The binder covers a patch of loops and short strand segments on the LTD domain of the Caenorhabditis elegans intermediate filament protein ifd-1. Histidines form its centre, flanked by a lysine-bearing loop and an acidic loop. All structures and binding effects described here are computed, not measured.

Target sequence: NTQQFRSYGKGDVKIIEHKDESIVIENSNSYKSKDLSNWKINHYVNGALTGTFILPVATHIHPHEKISIHSLKSPNLMDDIVATQIYSFDFSKNTKTVLLDDVDDEVGWYAHVSYSH

Starting antibody Fv: VH: QVQLVESGGGVVRPGRSLRLSCAASGFTYRVLGSNWVRQAPGKGLEWVAYILNSDNRKYYRDSVKGRFTISRDDSKNTLYLQMNSLRTEDTAVYYCARRVRSVSSGRIQATEDVVWGLGTTVTVSS VL: DIVMTQSPLSLSVTPGEPASISCRSSQSDDDDDGTAVLDWYLQKPGHSPQLLIYLISNRASGVPDRFSGSGSGTEYTLKISRVEAEDVGVYYCMQEFDGQYTFGQGTKLEIK

The two are predicted to dock like this:
């Protein structure tokens, strides 16, 4: 079996990492903060939506800041946000995690592809 | 409530060195970045140095570059300022200040703050 | 380097009356994406500074709603809708831009 990670992002705020039960979002802008209030995370497994998490009001991401978001499964107390409507960021299957802004425009995604041949 | 306590201030002659420490207690908050800010007697606030927690970038005001070094030790939850080649114009109360954010769960809003210590006095005189 | 210029530098206010403090940045921040990192601090006599407003208009925890912040571009304003005796102290704006942190000169607020 072979695993491949791919990602895409437009603008300064992107999902940069997917590990264990967490994702990491980074703001690459060097001087402006971004308001992520009511932005959304959609998690897909084998093309099917398995959970949607809406980021809290007053979620700001400062210049060069990284924010970690953990699934409900085995939450880490040191993570910044627990995504209570996403039970698991499942790596054992083909998955895609999509970041949407507050008007549901796609900002970026992070995908894990597992295939047999 | 998070508390920051600075130490290491004192009276020294020009050209000497001091190391300031800022110990933190009571933290369940994530630290975004940490500053040293100074205030000369009767004067306003003056930024000295900053360290960004996500990648340890370090920034200094021009007048202290090459003389001062900001650092942190996560195992001790402590911020440091190594001050070399001290000058009389470095005389000030030195504050540490941390930008912090509370942990959010679900729709619970994160809160943000900048927590300041009590200050430690550095006097550089002949 | 960024220069932050506060106006006025001193303000004497009758209790219950409003107060307004402005802060001008030498660095324009009028991009149409994102929020400038601009804070307001109060240093009460004999105390360490405390955060009042972060990111232009967000009140820090425990800050009364009579404090408000606004602005864009190079012009930022802190307003106190009804000044109280506990509001005495020196107010500072501060901007972070590309790793540079700059405080204004401070505005001393006194009760008339």
């Amino acid at each position: 079996n072979t695993q491949q990670f791919r990602s895409y992002g437009k603008g300064d705020v992107k999902i940069i990492e997917h590990k264990d039960e967490s994702i990491v979002i980074e703001n690459s802008n060097s001087y402006k903060s971004k308001d992520l209030s009511n932005w959304k995370i959609n998690h897909y497994v084998n093309g099917a939506l398995t959970g949607t998490f809406i980021l809290p009001v007053a979620t700001h991401i400062h210049p060069h800041e990284k924010i970690s978001i953990h699934s409900l499964k085995s939450p880490n107390l040191m993570d910044d946000i627990v995504a209570t409507q996403i039970y698991s960021f499942d790596f054992s299957k083909n998955t895609k995690t999509v970041l949407l802004d507050d008007v549901d425009d796609e900002v970026g995604w992070y995908a894990h592809v597992s295939y047999s041949h | 409530q998070v508390q920051l306590v600075e130490s290491g201030g004192g009276v020294v002659r020009p050209g000497r060195s001091l190391r300031l420490s800022c110990a933190a207690s009571g933290f369940t908050y994530r630290v975004l970045g940490s500053n040293w800010v100074r205030q000369a007697p009767g004067k306003g606030l003056e930024w000295v140095a900053y360290i960004l927690n996500s990648d340890n970038r370090k920034y200094y005001r021009d007048s202290v570059k090459g003389r001062f070094t900001i650092s942190r030790d996560d195992s001790k939850n402590t911020l440091y300022l190594q001050m070399n080649s001290l000058r009389t114009e470095d005389t000030a109360v030195y504050y540490c200040a941390r930008r912090v954010r509370s942990v959010s769960s679900g729709r619970i809003q994160a809160t943000e703050d900048v927590v300041w210590g009590l200050g430690t006095t550095v006097t550089v005189s002949s | 380097d960024i220069v932050m210029t506060q106006s006025p530098l001193s303000l004497s206010v009758t209790p219950g009356e409003p107060a307004s403090i402005s802060c001008r940045s030498s660095q324009s921040d009028d991009d149409d994406d994102g929020t400038a990192v601009l804070d307001w601090y109060l240093q009460k006599p004999g105390h360490s500074p405390q955060l009042l407003i972060y990111l232009i208009s967000n009140r820090a925890s425990g800050v009364p709603d009579r404090f408000s912040g606004s602005g864009s571009g190079t012009e930022y304003t802190l307003k106190i809708s009804r000044v109280e005796a506990e509001d005495v102290g020196v107010y500072y704006c501060m901007q972070e831009f590309d790793g540079q942190y700059t405080f204004g000169q401070g505005t001393k607020l006194e009760i008339k």

Numbering is sequential along each chain. Binder residues are marked HC (heavy chain) or LC (light chain), and unmarked residues belong to the target. Initially, the HC loops surround H60, H62, H64 and E65, HC R30 reaches D80, and LC aspartates pair with K32 and K34.

## Mutant 1

With HC R to Y at position 57, S to A at 105 and D to M at 113, the binder is predicted to underperform the starting design. HC R57 hydrogen-bonds to H64 and rests against it, whereas tyrosine finds no steady partner. The other two sites hardly reach the target, so this loss is a plausible cause, though not an isolated one.

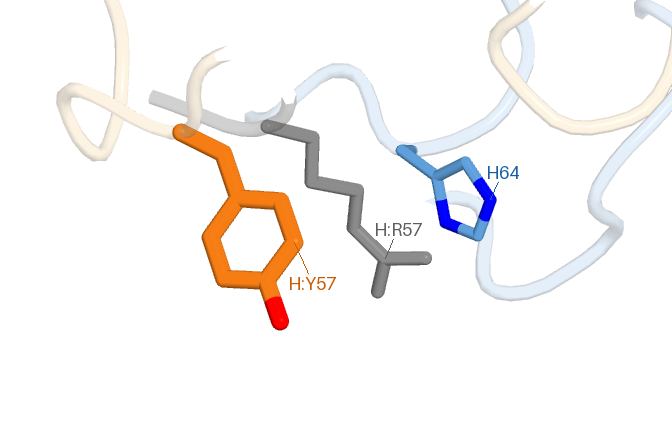
HC R to Y at position 57 beside H64, with the old side chain gray, the new one orange and target residues blue. Each close-up shows one of several predicted models, with close polar atoms joined by dashes; the text goes by what most predictions agree on, which may be fewer bonds.

## Mutant 2

LC D to Y at position 31, G to Y at 34 and A to D at 36 are expected to leave the binder less able to bind. Both tyrosines lie against N29 and K32, and LC D36 forms a salt bridge with K32. However, the backbone hydrogen bond from LC position 31 to K32 disappears, and HC R30 loses its bonds to E65 and K66. The added contacts apparently do not compensate.

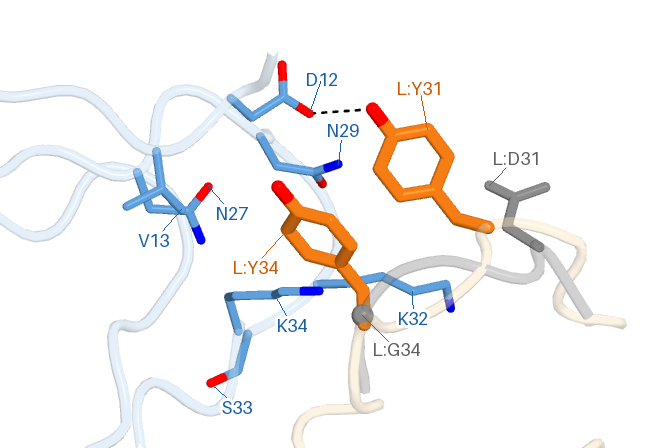
LC G to Y at position 34 and D to Y at 31, with target residues including D12, N29, K32 and K34.

## Mutant 3

The mutant with HC Q to E at position 109, LC A to L at 36 and LC F to Y at 97 is a stronger predicted binder and becomes the current lead. Where alanine only grazed K32, LC L36 rests against Y31 and K32, plausibly filling space beside the ring and the lysine's hydrocarbon stem. The other two sites keep their contacts, and HC A110 gains a backbone hydrogen bond with V57. No single mutation can be credited.

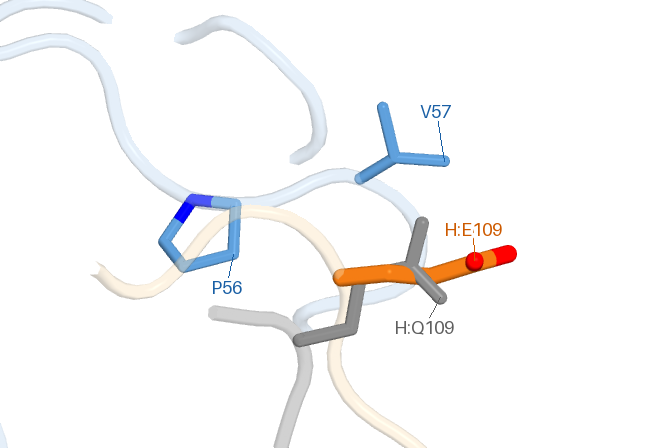
HC Q to E at position 109, with P56 and V57.

## Mutant 4

With HC E to S at position 109, LC L to I at 36 and LC Y to F at 97, the binder keeps its predicted affinity, and the lead is unchanged. LC I36 retains K32 but not Y31, either ring at LC 97 meets Y31, and HC 109 stays peripheral. Neither the glutamate's charge nor the tyrosine's hydroxyl appears essential.

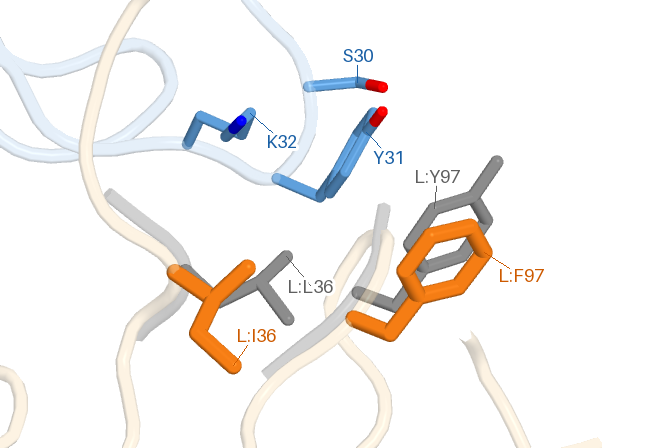
LC L to I at position 36 and Y to F at 97, with S30, Y31 and K32.

## Mutant 5

Modelling places LC D to N at position 33, Y to Q at 54 and L to Y at 55 level with the current lead, which stays. LC N33 gives up the K34 salt bridge but replaces a like-charge approach to D12 with a hydrogen bond, possibly an even trade. LC Q54 loses a marginal contact with H60, and LC Y55 keeps S33 and H60 but not H62.

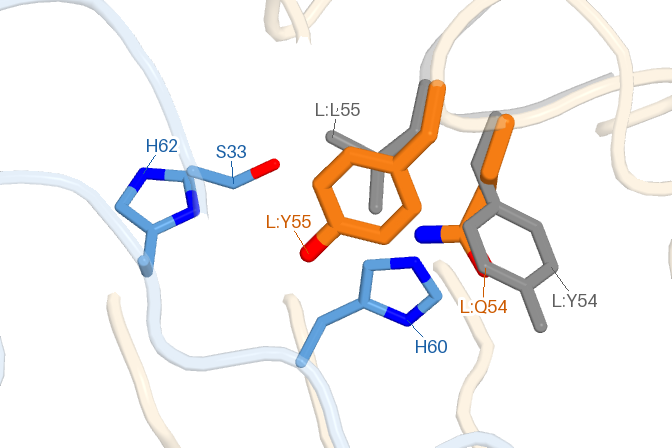
LC L to Y at position 55 and Y to Q at 54, with S33, H60 and H62.

## Mutant 6

The mutant with HC R to Y at position 30 is predicted to associate less readily than the current lead. Salt bridges to E65 and D80 give way to a hydrogen bond with E65 and packing against E65 and D79. HC S54 and HC R57 also lose hold of K66 and H64, suggesting that the rigid ring unsettles the neighbouring loop.

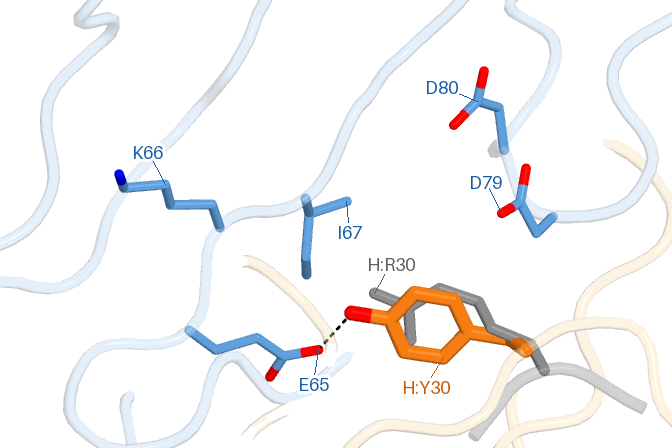
HC R to Y at position 30, with E65, K66, I67, D79 and D80.

## Mutant 7

Carrying HC Y to W at position 59, LC D to W at 31 and LC E to A at 96, the binder underperforms the current lead in the predictions. HC W59 gains packing against H64, but LC W31 loses the backbone bond to K32 and LC A96 only skims Y31. The salt bridge from LC D33 to K34 also breaks. Removing two acids near the target's lysines may be costly.

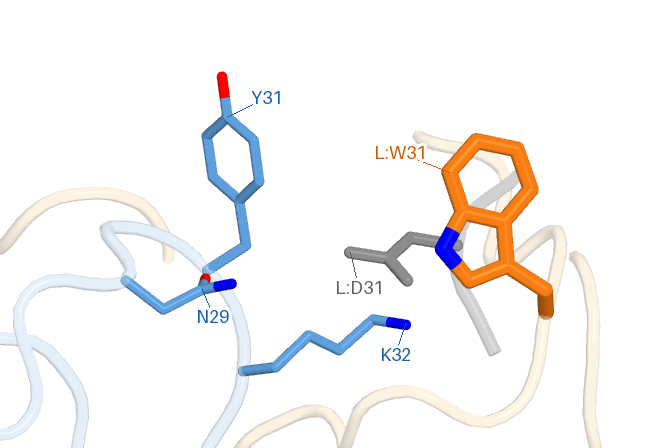
LC D to W at position 31, with N29, Y31 and K32.

## Mutant 8

LC Y to Q at position 101 is expected to leave the binder just as able to bind, and is not kept. Neither side chain steadily contacts the target. Elsewhere, HC packing improves at H60, E65 and M78 while bonds to D80 and V57 are lost, apparently with no net effect.

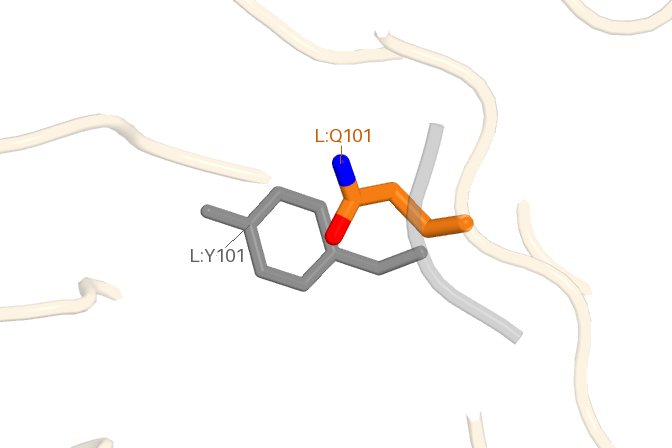
LC Y to Q at position 101, with no target residue close enough to draw.

## Mutant 9

Set against the current lead, the mutant with HC L to P at position 32, S to D at 54 and I to D at 108 is an equivalent predicted binder and is not adopted. Proline loses the leucine's contacts with H62 and E65, and HC D54 touches K66 without forming a salt bridge. A new backbone hydrogen bond between HC D108 and V57 may offset the loss.

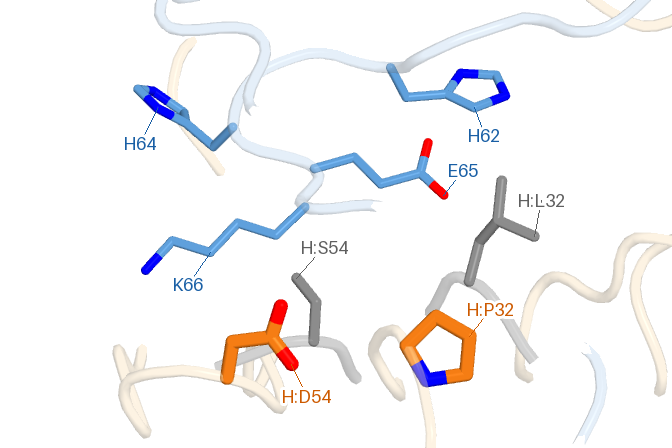
HC S to D at position 54 and L to P at 32, with H62, H64, E65 and K66.

## Mutant 10

With HC I to R at position 108, the binder gains slightly in predicted affinity and becomes the current lead. Isoleucine only brushed P56 and V57, whereas HC R108 bonds backbone to backbone with V57, and HC V103 settles against P56. Aspartate made the same bond, so the benefit may reflect loop placement more than charge.

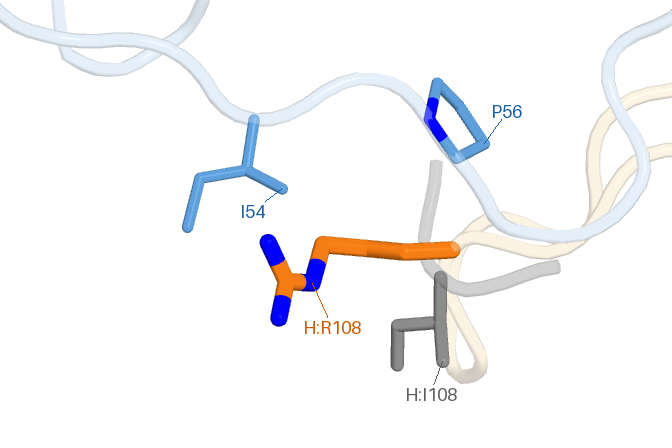
HC I to R at position 108, with I54 and P56.

## Mutant 11

Computation puts HC Y to N at position 29, HC S to F at 54 and LC T to H at 35 level with the current lead, which is retained. HC F54 exchanges a hydrogen bond to the K66 backbone for contact with V24, and HC N29 loses only a faint contact with D79. LC H35 preserves the bonds to S33, as suits an interaction made through the backbone.

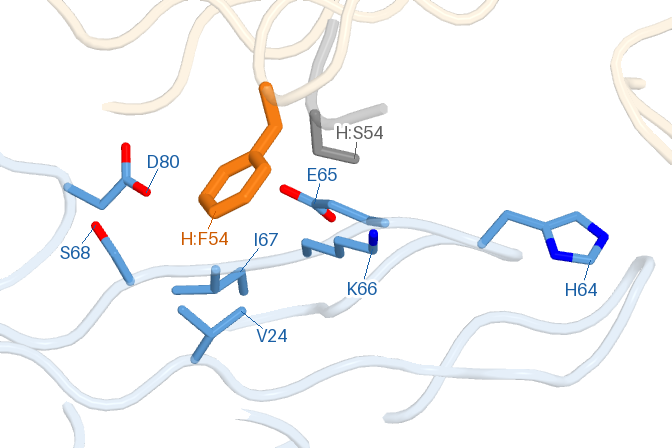
HC S to F at position 54, with target residues including V24, H64 and K66.

## Mutant 12

The mutant with HC S to R at position 54, V to A at 103 and A to G at 110 is modelled to associate as readily as the current lead and is not kept. HC R54 leaves K66 to form salt bridges with D79 and D80. The two smaller residues lose their contacts with P56 and V57, and HC R108 also releases V57, perhaps cancelling the new charge pairing.

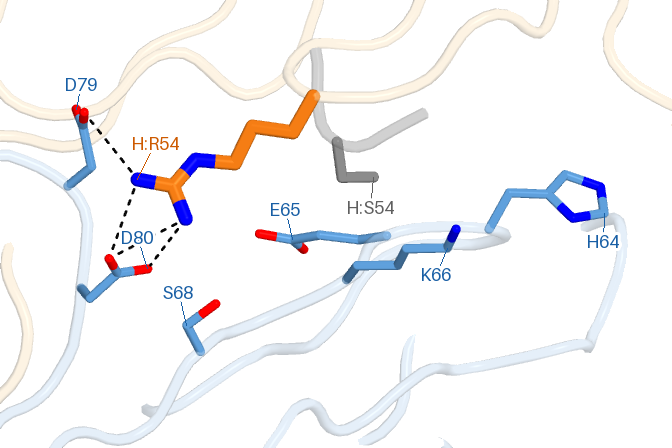
HC S to R at position 54, with target residues including K66, S68, D79 and D80.

## Mutant 13

Carrying HC R to T at position 99, the binder matches the current lead in predicted binding and does not replace it. The shorter threonine no longer reaches H62, while polar contacts elsewhere are both gained and lost. The arginine's contact therefore seems dispensable on its own.

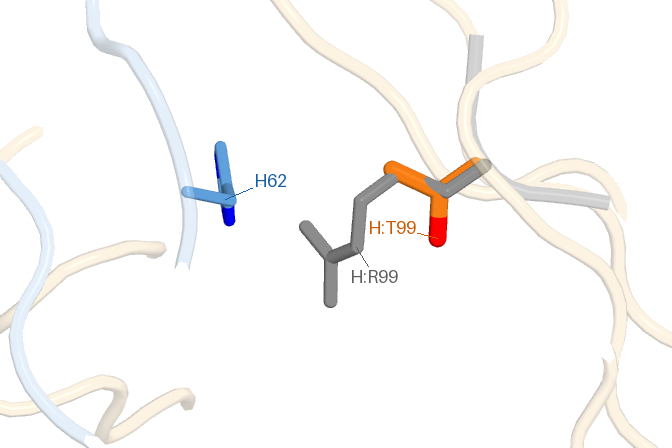
HC R to T at position 99, with H62.

## Mutant 14

HC S to T at position 102, HC R to W at 108 and LC G to T at 99 are predicted to leave the binder less able to bind. HC T102 loses a slight contact with D79, HC W108 keeps the V57 backbone bond, and LC T99 meets H64. Meanwhile HC R57 leaves H64 and HC V103 leaves P56. These mixed changes do not clearly explain the decline.

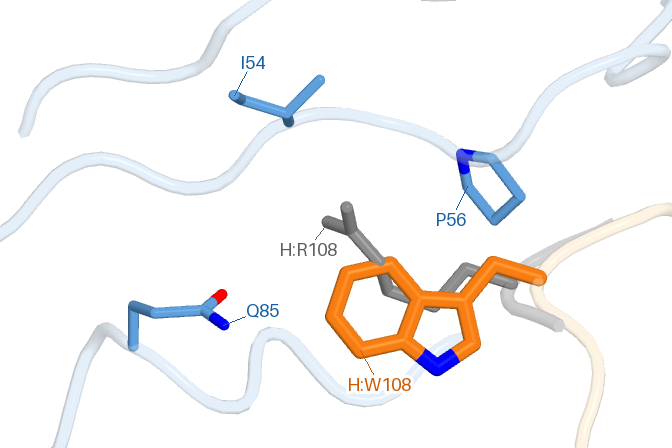
HC R to W at position 108, with I54, P56 and Q85.

## Mutant 15

The mutant with HC R to S at position 30, HC N to Y at 53 and LC Y to H at 101 is a stronger predicted binder and becomes the current lead. HC S30 replaces the D80 salt bridge with packing against D79 and a hydrogen bond to its backbone, and HC D55 now meets K66. A small polar residue may fit the acidic loop better. The other two mutations make no steady contact but could contribute indirectly.

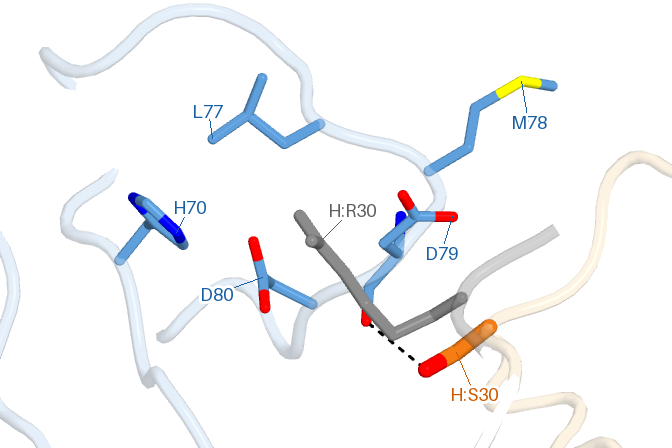
HC R to S at position 30, with H70, L77, M78, D79 and D80.

## Mutant 16

With HC R to Q at position 57, HC R to L at 99 and LC L to Q at 55, the binder suffers a large loss of predicted affinity. The original residues lie against H64, H62 and H60, respectively. The mutant cannot be placed reliably on the target, so its contacts are unknown. Disturbing the whole histidine cluster at once may be more than the interface tolerates.

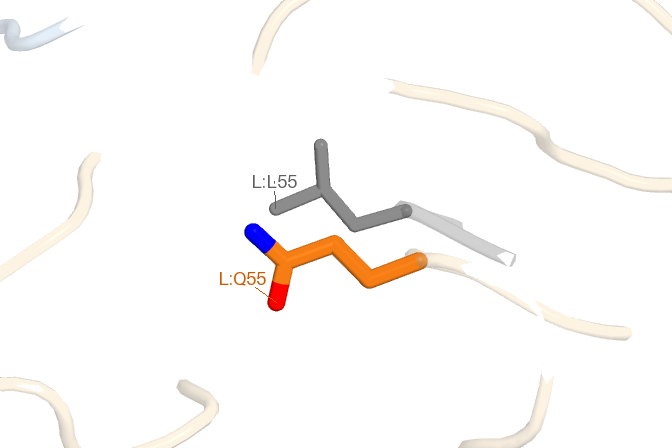
LC L to Q at position 55, with the old binder laid onto the new pose and no target residue close enough to draw.

## Mutant 17

Modelling places LC Y to M at position 97 probably below the current lead, which stands. Methionine still touches Y31, but LC L36 no longer does, and new bonds elsewhere bring no evident benefit. Since phenylalanine is also tolerated here, a ring may support this corner better than a flexible chain.

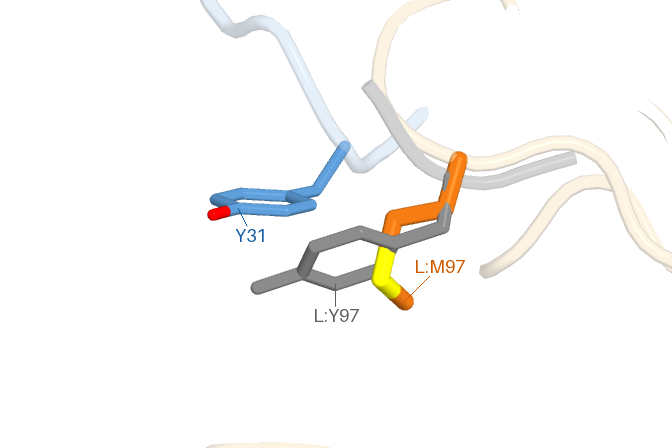
LC Y to M at position 97, with Y31.

## The resulting design

Mutant 15 is the best design overall, with far better predicted binding than the start. On HC it carries R to S at position 30, N to Y at 53, I to R at 108 and Q to E at 109. On LC it carries A to L at 36, F to Y at 97 and Y to H at 101.

Final sequence: VH: QVQLVESGGGVVRPGRSLRLSCAASGFTYSVLGSNWVRQAPGKGLEWVAYILYSDNRKYYRDSVKGRFTISRDDSKNTLYLQMNSLRTEDTAVYYCARRVRSVSSGRREATEDVVWGLGTTVTVSS VL: DIVMTQSPLSLSVTPGEPASISCRSSQSDDDDDGTLVLDWYLQKPGHSPQLLIYLISNRASGVPDRFSGSGSGTEYTLKISRVEAEDVGVYYCMQEYDGQHTFGQGTKLEIK

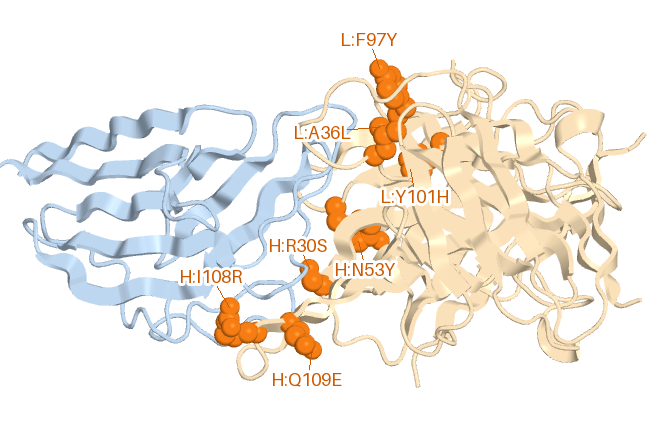
The final complex, with the target pale blue, the binder pale orange and side chains that differ from the start as orange spheres.

The predictions favor keeping the histidine cluster covered, with leucines at HC 32, HC 52 and LC 55, HC R57 against H64, HC E112 bonded to H62 and HC R101 paired with E65. At the lysine-bearing loop they favor aspartates at LC 29 and LC 31, aspartate or asparagine at LC 33, a branched aliphatic residue at LC 36 and probably an aromatic at LC 97. They also favor a small polar residue at HC 30 beside D79, and backbone bonding from HC 108 and HC 110 to V57. Many of these preferences rest on grouped mutations or on contacts alone, and HC 54 accepts varied side chains.

The predictions disfavor tyrosine at HC 30, combinations that put bulky aromatics at LC 31, and replacing the partners of H60, H62 and H64 together.